The target is a DUF7344 domain-containing protein from Halobacteriales, with this sequence: MAALNTSRLTETFEVLVHPHRRYVLYHLACNSGATGTDALAAAIARWNVESGADRTTSIDTIRIALYHSHLPKLADAGFITVDRNSDAVELEDSDTLDSFLGDAASIDECAHLSLSAGADRN

The starting design is a minibinder of 74 residues: SEEEKREAEEAVLEAVRALIEKYRKLYSDREPTPYERRLPLALLKGGARTAAKEAGSEEGLRKGFKEIDEVMAQ

Backbone model:
Amino acid sequence: MAALNTSRLTETFEVLVHPHRRYVLYHLACNSGATGTDALAAAIARWNVESGADRTTSIDTIRIALYHSHLPKLADAGFITVDRNSDAVELEDSDTLDSFLGDAASIDECAHLSLSAGADRN
Amino acid sequence: SEEEKREAEEAVLEAVRALIEKYRKLYSDREPTPYERRLPLALLKGGARTAAKEAGSEEGLRKGFKEIDEVMAQ
């Protein structure tokens, strides 16, 4: 039980540090069923404006980054599955992901709430 | 058994320090946004929790959180 993979942990941290990659995971966790890439890009664009996280990135730029960078990185890490024929993105079960994102999800808030509302006690 | 517990604790702390170093490199050249200050704390603690769970070390978790808190308080 002392066999620890430090490289996997630091790689997971690096994958999860980008807010759009985390938002994809939260959105999929809150919305059962398959979600298309265009729907994800639209949701991220709205979240960027509402949260103040990135007000200048266009929806087209977000779509391109999802397709060429974020979804491939998430899939390579084993966190999602992408079906390019149906444009369906689905969340994978991962014990590592659950352990890593616990408190982060509260701070980022699920797709249903703004960042200002995430200061709940308890 | 005590030696195994000490080794597990040390492995967790090594992993936590690697996570802290990754964080520092990601923000070495720019000021993090207010959002980016709060989120990395949670992610570092998530990494520490994962490391401690895999190594089976509750003391590693406690010490790892303490090191993360000290870094982020600066």
């Amino acid at each position: 039980m002392a066999a620890l993979n430090t490289s996997r942990l630091t790689e997971t941290f690096e994958v999860l540090v980008h807010p759009h990659r985390r938002y994809v995971l939260y959105h999929l966790a809150c919305n059962s069923g398959a979600t298309g890439t265009d729907a994800l890009a639209a949701a991220i664009a709205r979240w960027n404006v509402e949260s103040g996280a990135d007000r200048t990135t266009s929806i087209d730029t977000i779509r391109i980054a999802l397709y060429h960078s974020h979804l491939p990185k998430l899939a390579d890490a084993g966190f999602i599955t992408v079906d390019r024929n149906s444009d369906a993105v689905e969340l994978e079960d991962s014990d590592t992901l659950d352990s890593f994102l616990g408190d982060a999800a509260s701070i980022d808030e699920c797709a249903h709430l703004s960042l200002s509302a995430g200061a709940d006690r308890n | 058994s005590e030696e195994e517990k000490r080794e597990a604790e040390e492995a967790v702390l090594e992993a936590v320090r690697a996570l802290i170093e990754k964080y520092r490199k990601l923000y070495s050249d720019r000021e993090p946004t207010p959002y980016e200050r709060r989120l990395p704390l949670a992610l570092l603690k998530g990494g520490a929790r994962t490391a401690a769970k895999e190594a089976g070390s509750e003391e590693g978790l406690r010490k790892g959180f303490k090191e993360i808190d000290e870094v982020m308080a600066q």

The site is largely helical. Target Leu9, Phe13, Leu16 and Val17 form a nonpolar patch, which the binder meets with Leu19, Lys22, Tyr23 and Leu26 from its first helix and Leu43, Leu44 and Thr50 from its second. The second helix also reaches target Leu4, Arg22 and the stretch from Ser99 to Asp108. All structures and all shifts in binding described here are predictions, with no measurement behind them. Each design is made from the best so far, called the working design.

## Design 1: positions 11 and 50

From what the model says, changing alanine 11 and threonine 50 to glutamate likely has little effect on binding. In the binder's first helix, position 11 still only grazes target Ala2 and Leu4. In the second, Glu50 keeps threonine's contact with target Leu9, reaches Phe100 and forms hydrogen bonds to Thr96 and Ser99. The cost of drawing a charged group out of water may offset these gains. Neither change is kept.

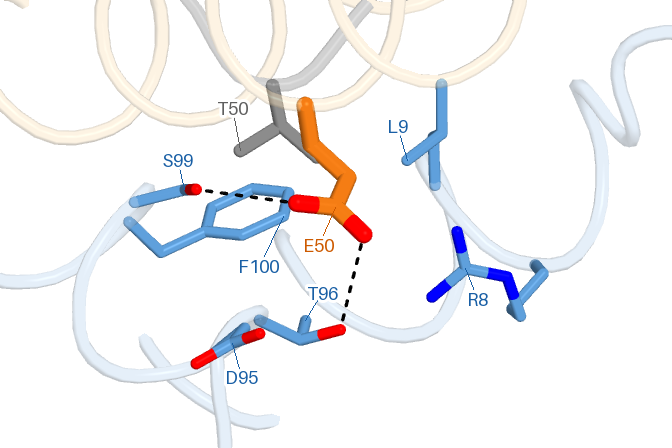
Threonine 50 to glutamate, with the old side chain gray, the new one orange, and target residues including Leu9, Thr96, Ser99 and Phe100 blue. Throughout, dashed lines are the polar contacts of just the one model drawn; the text counts only contacts that most of the models share.

## Design 2: position 18

With alanine 18 changed to leucine, predicted affinity falls. The alanine, in the first helix, scarcely reaches target Thr6 and Thr10. Leucine rests against Thr6, and binder Lys22 gains packing against target Thr10 and Glu14. These added contacts do not explain the decline, and alanine stays.

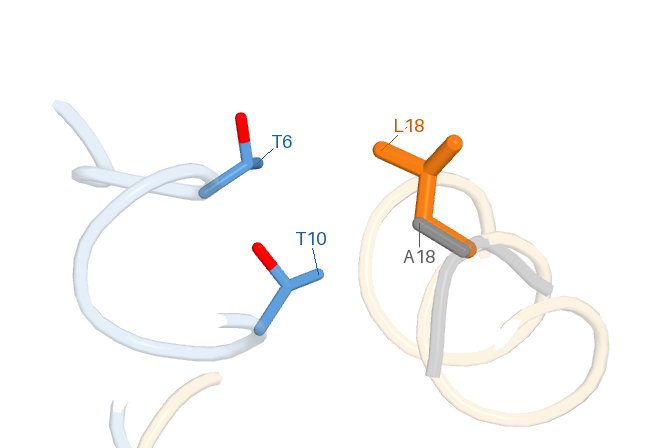
Alanine 18 to leucine, beside target Thr6 and Thr10.

## Design 3: position 22

Lysine 22 to phenylalanine is tried, and modelled binding drops. The lysine lies against target Phe13 and forms a salt bridge with Glu14. Phenylalanine touches both, as well as Thr10, but cannot pair with a charge. The lost salt bridge probably matters more than the added packing, and the working design keeps its lysine.

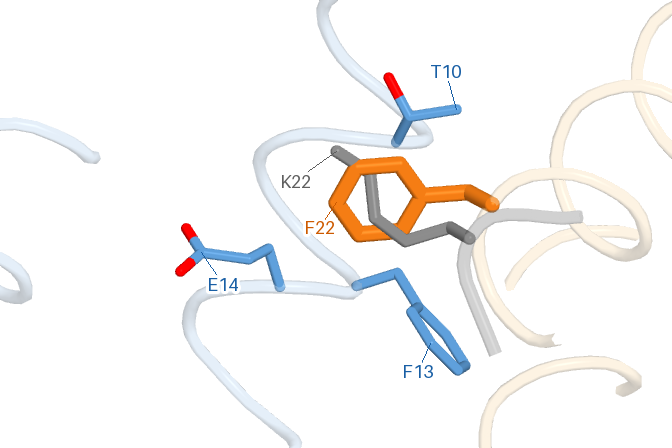
Lysine 22 to phenylalanine, with target Thr10, Phe13 and Glu14.

## Design 4: positions 43 and 44

According to the model, leucine 43 to glutamate with leucine 44 to glutamine likely diminishes binding greatly. Both second-helix leucines contact target Phe13, and Leu43 also meets target Leu16 and Val17. The variant cannot be placed reliably on the target. Polar groups plausibly make poor partners for this oily surface, although the two effects cannot be separated. Both leucines remain.

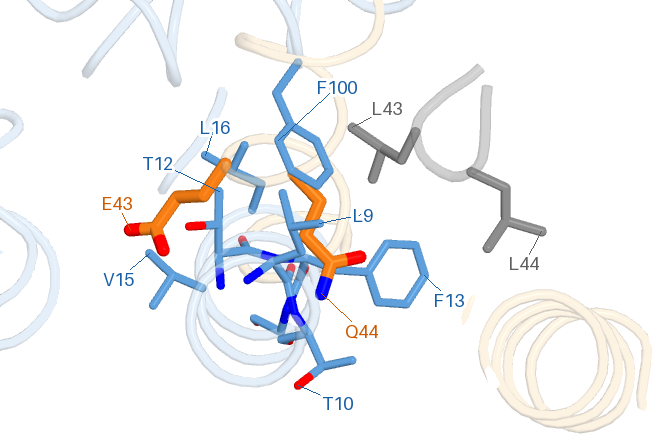
Leucine 43 to glutamate and leucine 44 to glutamine, overlaid on the working design's pose near target Phe13, Leu16 and Phe100.

## Design 5: positions 19 and 49

With leucine 19 to tyrosine and arginine 49 to phenylalanine introduced, computed affinity falls steeply. Binder Leu19 sits against target Leu9, Thr10 and Phe13, while binder Arg49 donates a hydrogen bond to the backbone of target Ser99. No dependable arrangement emerges for the variant. Tyrosine may be too bulky for its place, and a phenylalanine side chain cannot supply that hydrogen bond. The pair is discarded.

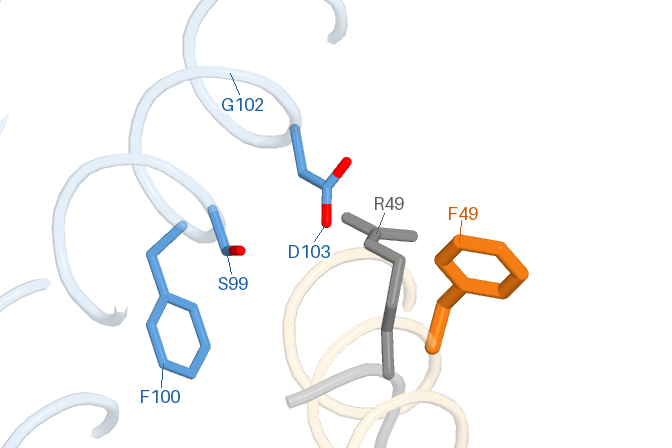
Arginine 49 to phenylalanine, near target Ser99, Phe100 and Asp103.

## Design 6: positions 39 and 43

This design tries leucine 39 to glutamate and leucine 43 to tryptophan; binding drops sharply in the model. Binder Leu39 contacts target Arg22, Ala104, Ile107 and Asp108, whereas glutamate makes a salt bridge with Arg22 and a hydrogen bond to target Tyr26. Tryptophan keeps target Leu16 and Val17 and adds Arg22 and Phe100, but leaves Phe13.

The whole binder shifts, and its Lys22, Tyr23 and Leu26 also lose target Phe13. The new polar bonds apparently cannot repay the packing lost around that ring. Neither change is kept.

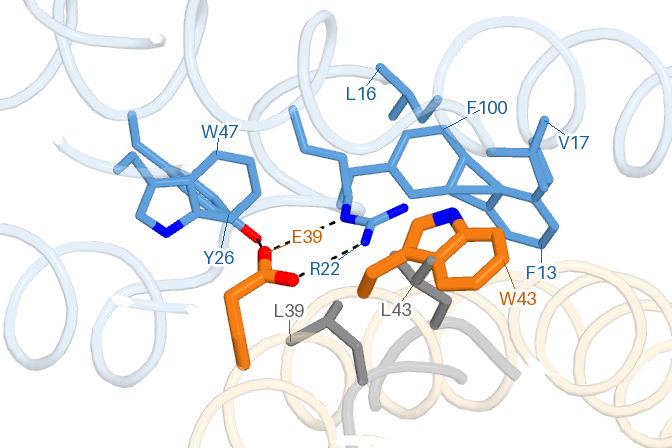
Leucine 43 to tryptophan and leucine 39 to glutamate, among target Phe13, Arg22, Tyr26 and Phe100.

## Design 7: positions 23 and 33

From what the model says, tyrosine 23 to alanine with threonine 33 to serine likely enhances binding. Alanine still touches target Phe13, and loop position 33 has no lasting target contact in either form. The gains appear nearby, where binder Lys22, Leu26 and Tyr27 now meet target Thr10, Glu14 and Phe13, respectively. Removing the large ring may let the first helix settle more closely, though a contribution from the serine cannot be excluded. Both changes enter the working design.

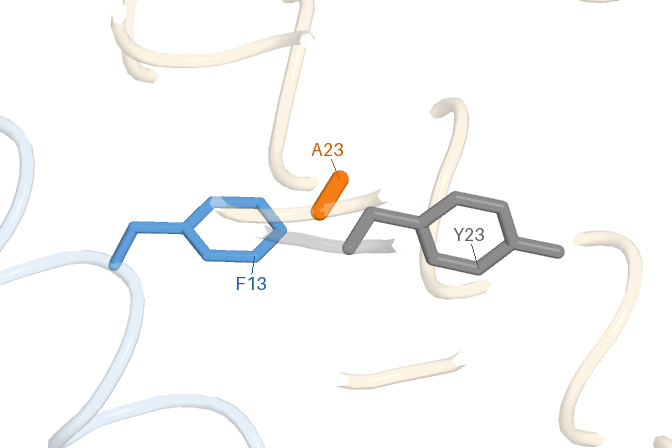
Tyrosine 23 to alanine, beside target Phe13.

## Design 8: positions 46 and 50

With glycine 46 to alanine and threonine 50 to lysine introduced, predicted affinity rises. Glycine only skims target Ser99 and Phe100, whereas alanine rests on Phe100 and Asp103. Lysine preserves the contacts with target Leu9 and Thr96 and adds Ser99.

Other residues adjust. Binder Ala42 trades target Asp103 and Ala104 for Ile107, binder Leu43 trades target Val17 for Phe100, and binder Ala15 reaches target Thr6. Both new residues favor helices more than those they replace, so the pair may steady the second helix while filling space. Both are carried forward.

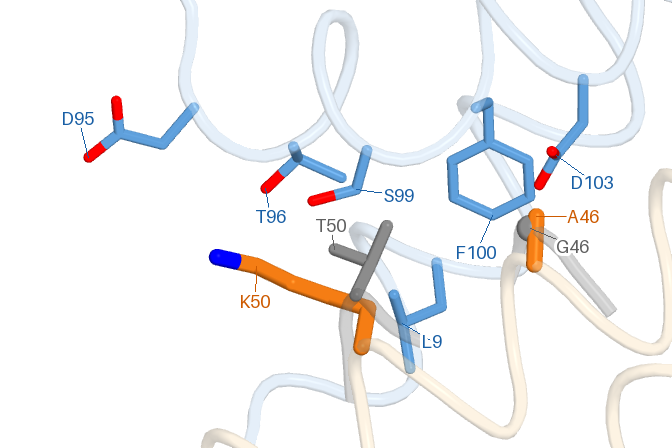
Threonine 50 to lysine and glycine 46 to alanine, with target Leu9, Thr96, Ser99, Phe100 and Asp103.

## Design 9: position 29

Aspartate 29 to glutamate is tried, and modelled binding holds steady. This loop position makes no persistent contact with the target before or after, so a longer side chain of the same charge presumably alters little. Aspartate stays.

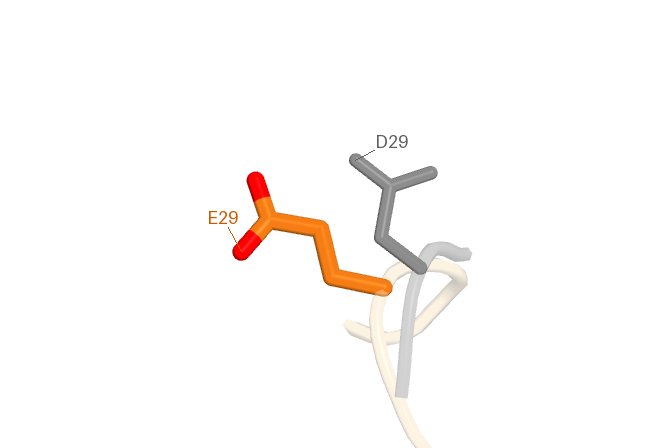
Aspartate 29 to glutamate, with no target residue near enough to draw.

## Design 10: positions 38 and 39

The model suggests that arginine 38 to leucine with leucine 39 to alanine greatly weakens binding. Both original residues lie against target Ile107, and Leu39 also contacts target Arg22 and Ala104. The variant's placement is uncertain. Alanine may leave a hollow beneath this end of the second helix, but losing the arginine could matter too. Neither change is adopted.

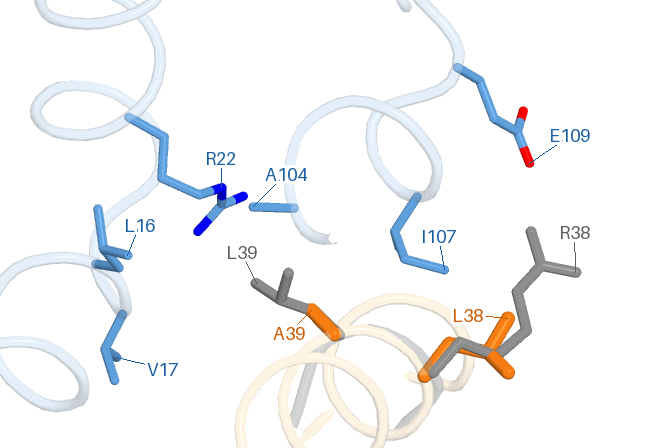
Leucine 39 to alanine and arginine 38 to leucine, overlaid on the working design's pose near target Arg22, Ala104 and Ile107.

## Design 11: positions 11 and 19

With alanine 11 to leucine and leucine 19 to valine, expected affinity falls a long way. Binder Ala11 merely brushes target Leu4, while binder Leu19 spans target Leu9, Thr10 and Phe13. The variant yields no trustworthy complex. Valine may be too short to cover that patch, or the new leucine may crowd its surroundings. The working design stands.

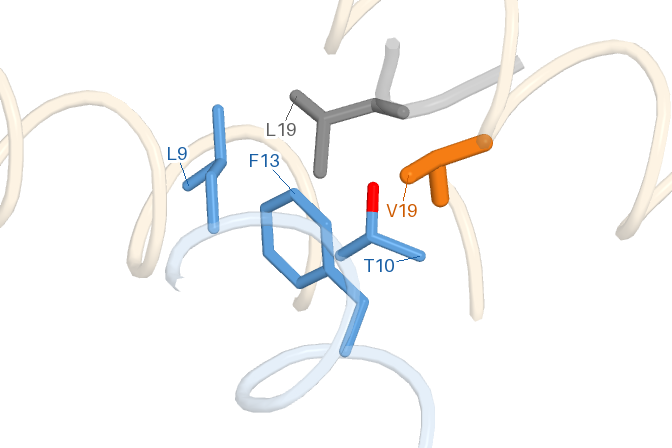
Leucine 19 to valine, with target Leu9, Thr10 and Phe13.

## Design 12: position 43

Leucine 43 to isoleucine is tried alone; binding drops sharply in the model. Isoleucine retains target Phe13 and Phe100 but exchanges Leu16 for Ala104, and binder Lys22 gains contact with target Phe13. These modest differences do not account for so large a loss. Evidently, matching size and hydrophobicity does not make a replacement safe here. Leucine stays.

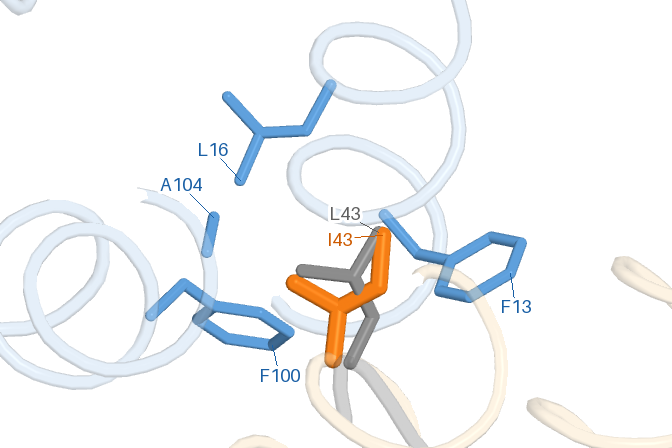
Leucine 43 to isoleucine, among target Phe13, Leu16, Phe100 and Ala104.

## Design 13: position 27

From what the model says, tyrosine 27 to phenylalanine likely leaves binding much as it is. Either ring reaches from the first helix to target Phe13 and Val17, which suggests that the hydroxyl contributes little. Binder Lys22 gains target Phe13, while binder Leu43 loses target Phe100. Tyrosine is retained.

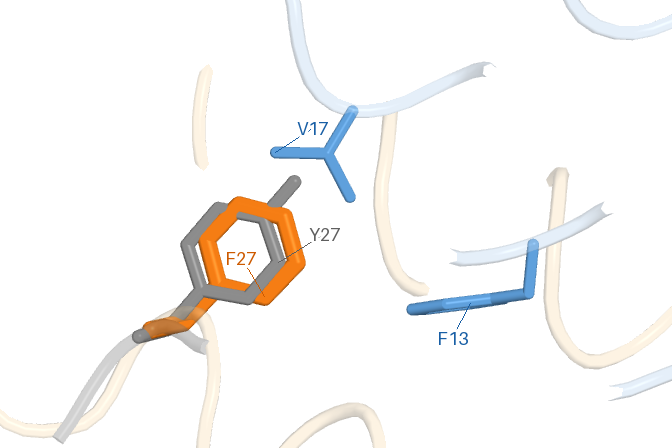
Tyrosine 27 to phenylalanine, beside target Phe13 and Val17.

## Design 14: positions 19 and 43

With leucine 19 to methionine and leucine 43 to phenylalanine introduced, computed affinity falls steeply. The leucines approach target Phe13 from different helices, and without them the model finds no convincing fit. Both replacements are nonpolar, so shape is the likelier difficulty: methionine is more flexible, and phenylalanine broader and more rigid. Both are set aside.

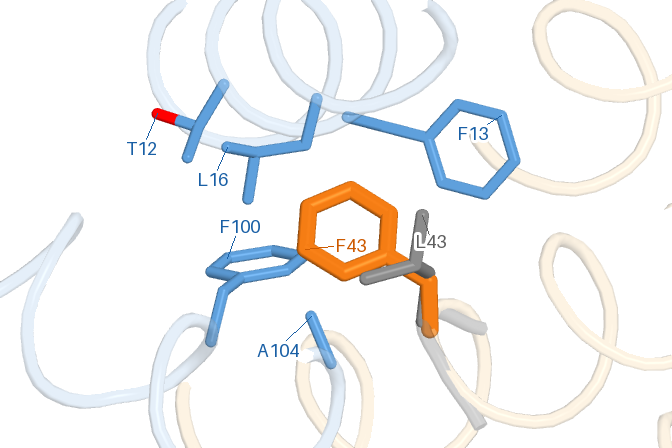
Leucine 43 to phenylalanine, overlaid on the working design's pose near target Phe13, Leu16 and Phe100.

## Design 15: positions 23 and 51

This design tries alanine 23 to glutamine and alanine 51 to valine, and predicted binding drops heavily. Binder Ala23 faces target Phe13, and binder Ala51, in the second helix, faces target Leu4. The new contacts cannot be assigned with confidence. A polar amide beside the ring or extra bulk against Leu4 could each be responsible. Both alanines remain.

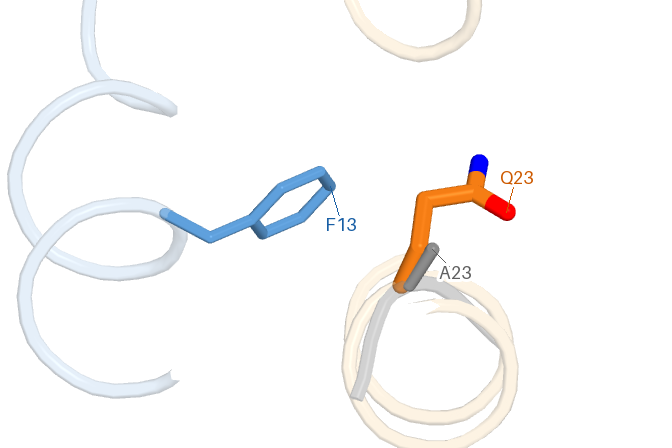
Alanine 23 to glutamine, overlaid on the working design's pose beside target Phe13.

## Design 16: position 40

According to the model, proline 40 to isoleucine likely enhances binding. Neither residue does more than graze target Phe13. Binder Lys22 gains that ring, while binder Tyr27 loses both it and target Val17, so the contacts offer no clear explanation. Proline lacks the backbone amide hydrogen used in helical hydrogen bonds, and replacing it may make the second helix more regular. Isoleucine joins the working design.

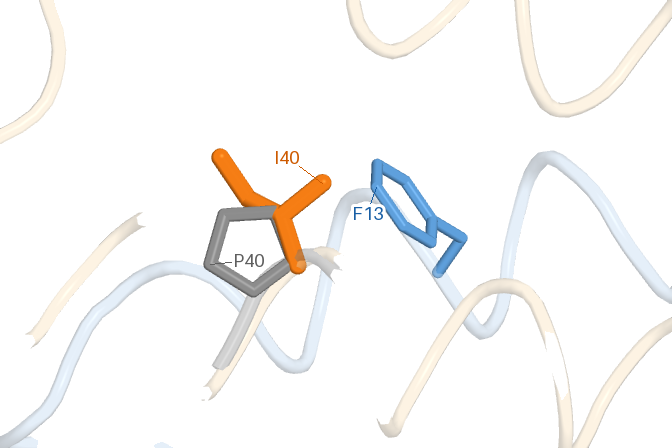
Proline 40 to isoleucine, near target Phe13.

## Design 17: positions 15 and 67

With alanine 15 to valine and glutamate 67 to leucine, predicted affinity holds steady. Valine lies against target Leu4, Thr6 and Leu9, which alanine hardly reaches, while position 67 in the third helix has no regular target contact. Binder Ala55 gains target Leu4, but binder Leu19 loses target Leu9, so packing may simply be redistributed. Neither change is kept.

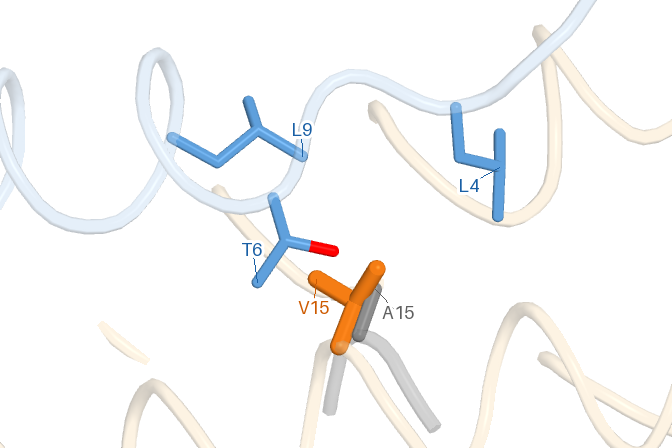
Alanine 15 to valine, with target Leu4, Thr6 and Leu9.

## Design 18: position 23

Alanine 23 to glycine is tried, and modelled binding stays about level. Contact with target Phe13 becomes marginal once the methyl group is gone. This suggests that leaving room matters more at this position than touching the ring. Alanine is retained.

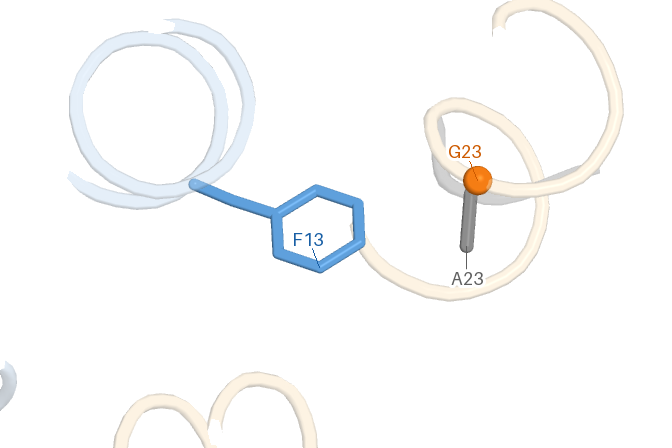
Alanine 23 to glycine, beside target Phe13.

## Design 19: positions 43 and 54

From what the model says, leucine 43 to valine with glutamate 54 to aspartate likely has little effect on binding. Valine holds target Phe13 and Phe100 but loses Leu16. Aspartate, farther along the second helix, keeps target Leu4 and adds Ala2 and Ala3, while binder Lys22 loses its packing against target Glu14.

Valine branches next to the backbone just as isoleucine does, so neither branching nor the loss of target Leu16 readily explains Design 12. The smaller valine may fit more easily, or the aspartate may compensate for it. The working design is unchanged.

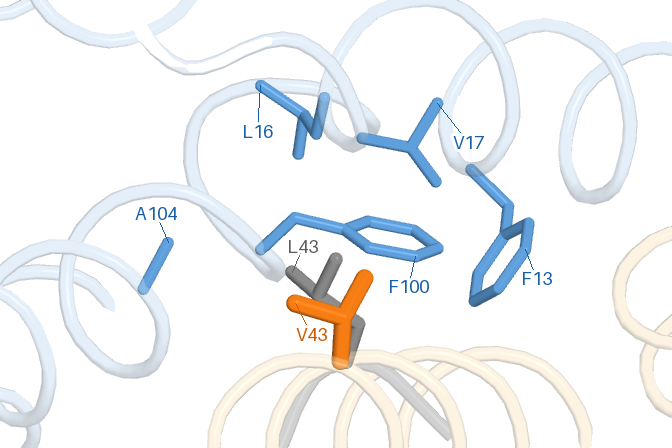
Leucine 43 to valine, among target Phe13, Leu16, Val17, Phe100 and Ala104.

## The resulting binder

The best overall is Design 16, which is predicted to bind far better than the starting design. It carries tyrosine 23 to alanine, threonine 33 to serine, proline 40 to isoleucine, glycine 46 to alanine and threonine 50 to lysine.

Its sequence is: SEEEKREAEEAVLEAVRALIEKARKLYSDREPSPYERRLILALLKAGARKAAKEAGSEEGLRKGFKEIDEVMAQ

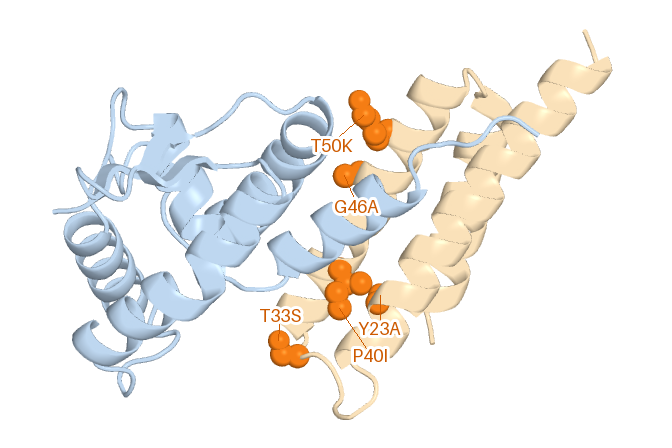
The whole final complex, with the target pale blue, the binder pale orange and side chains that differ from the start as orange spheres.

## What the target asks of a binder

The predictions favor a closely fitted nonpolar surface around target Phe13, built from binder Leu19, Leu26, Leu43 and Leu44. Beside these, they favor a small residue at 23 and a lysine at 22 that can pair with target Glu14. Binder Tyr35, Arg38, Leu39 and Ala42 cover a second patch around target Ile107, with the tyrosine hydrogen bonding to target Asp108.

Along the second helix, the predictions prefer isoleucine to proline at 40. They also favor Ala46 and Lys50 as a pair, the first against target Phe100 and the second along target Leu9, Thr96 and Ser99. Between them, binder Arg49 forms a salt bridge with target Asp103.

The changes to avoid are leucine at 18, phenylalanine at 22 and most replacements of binder Leu19, Leu39 or Leu43. Designs that alter those leucines lose much predicted affinity, except the one combining Val43 with Asp54, although only isoleucine at 43 is tested alone. Added contacts are no guarantee of a gain: the favored designs keep the central leucines and adjust the helices around them.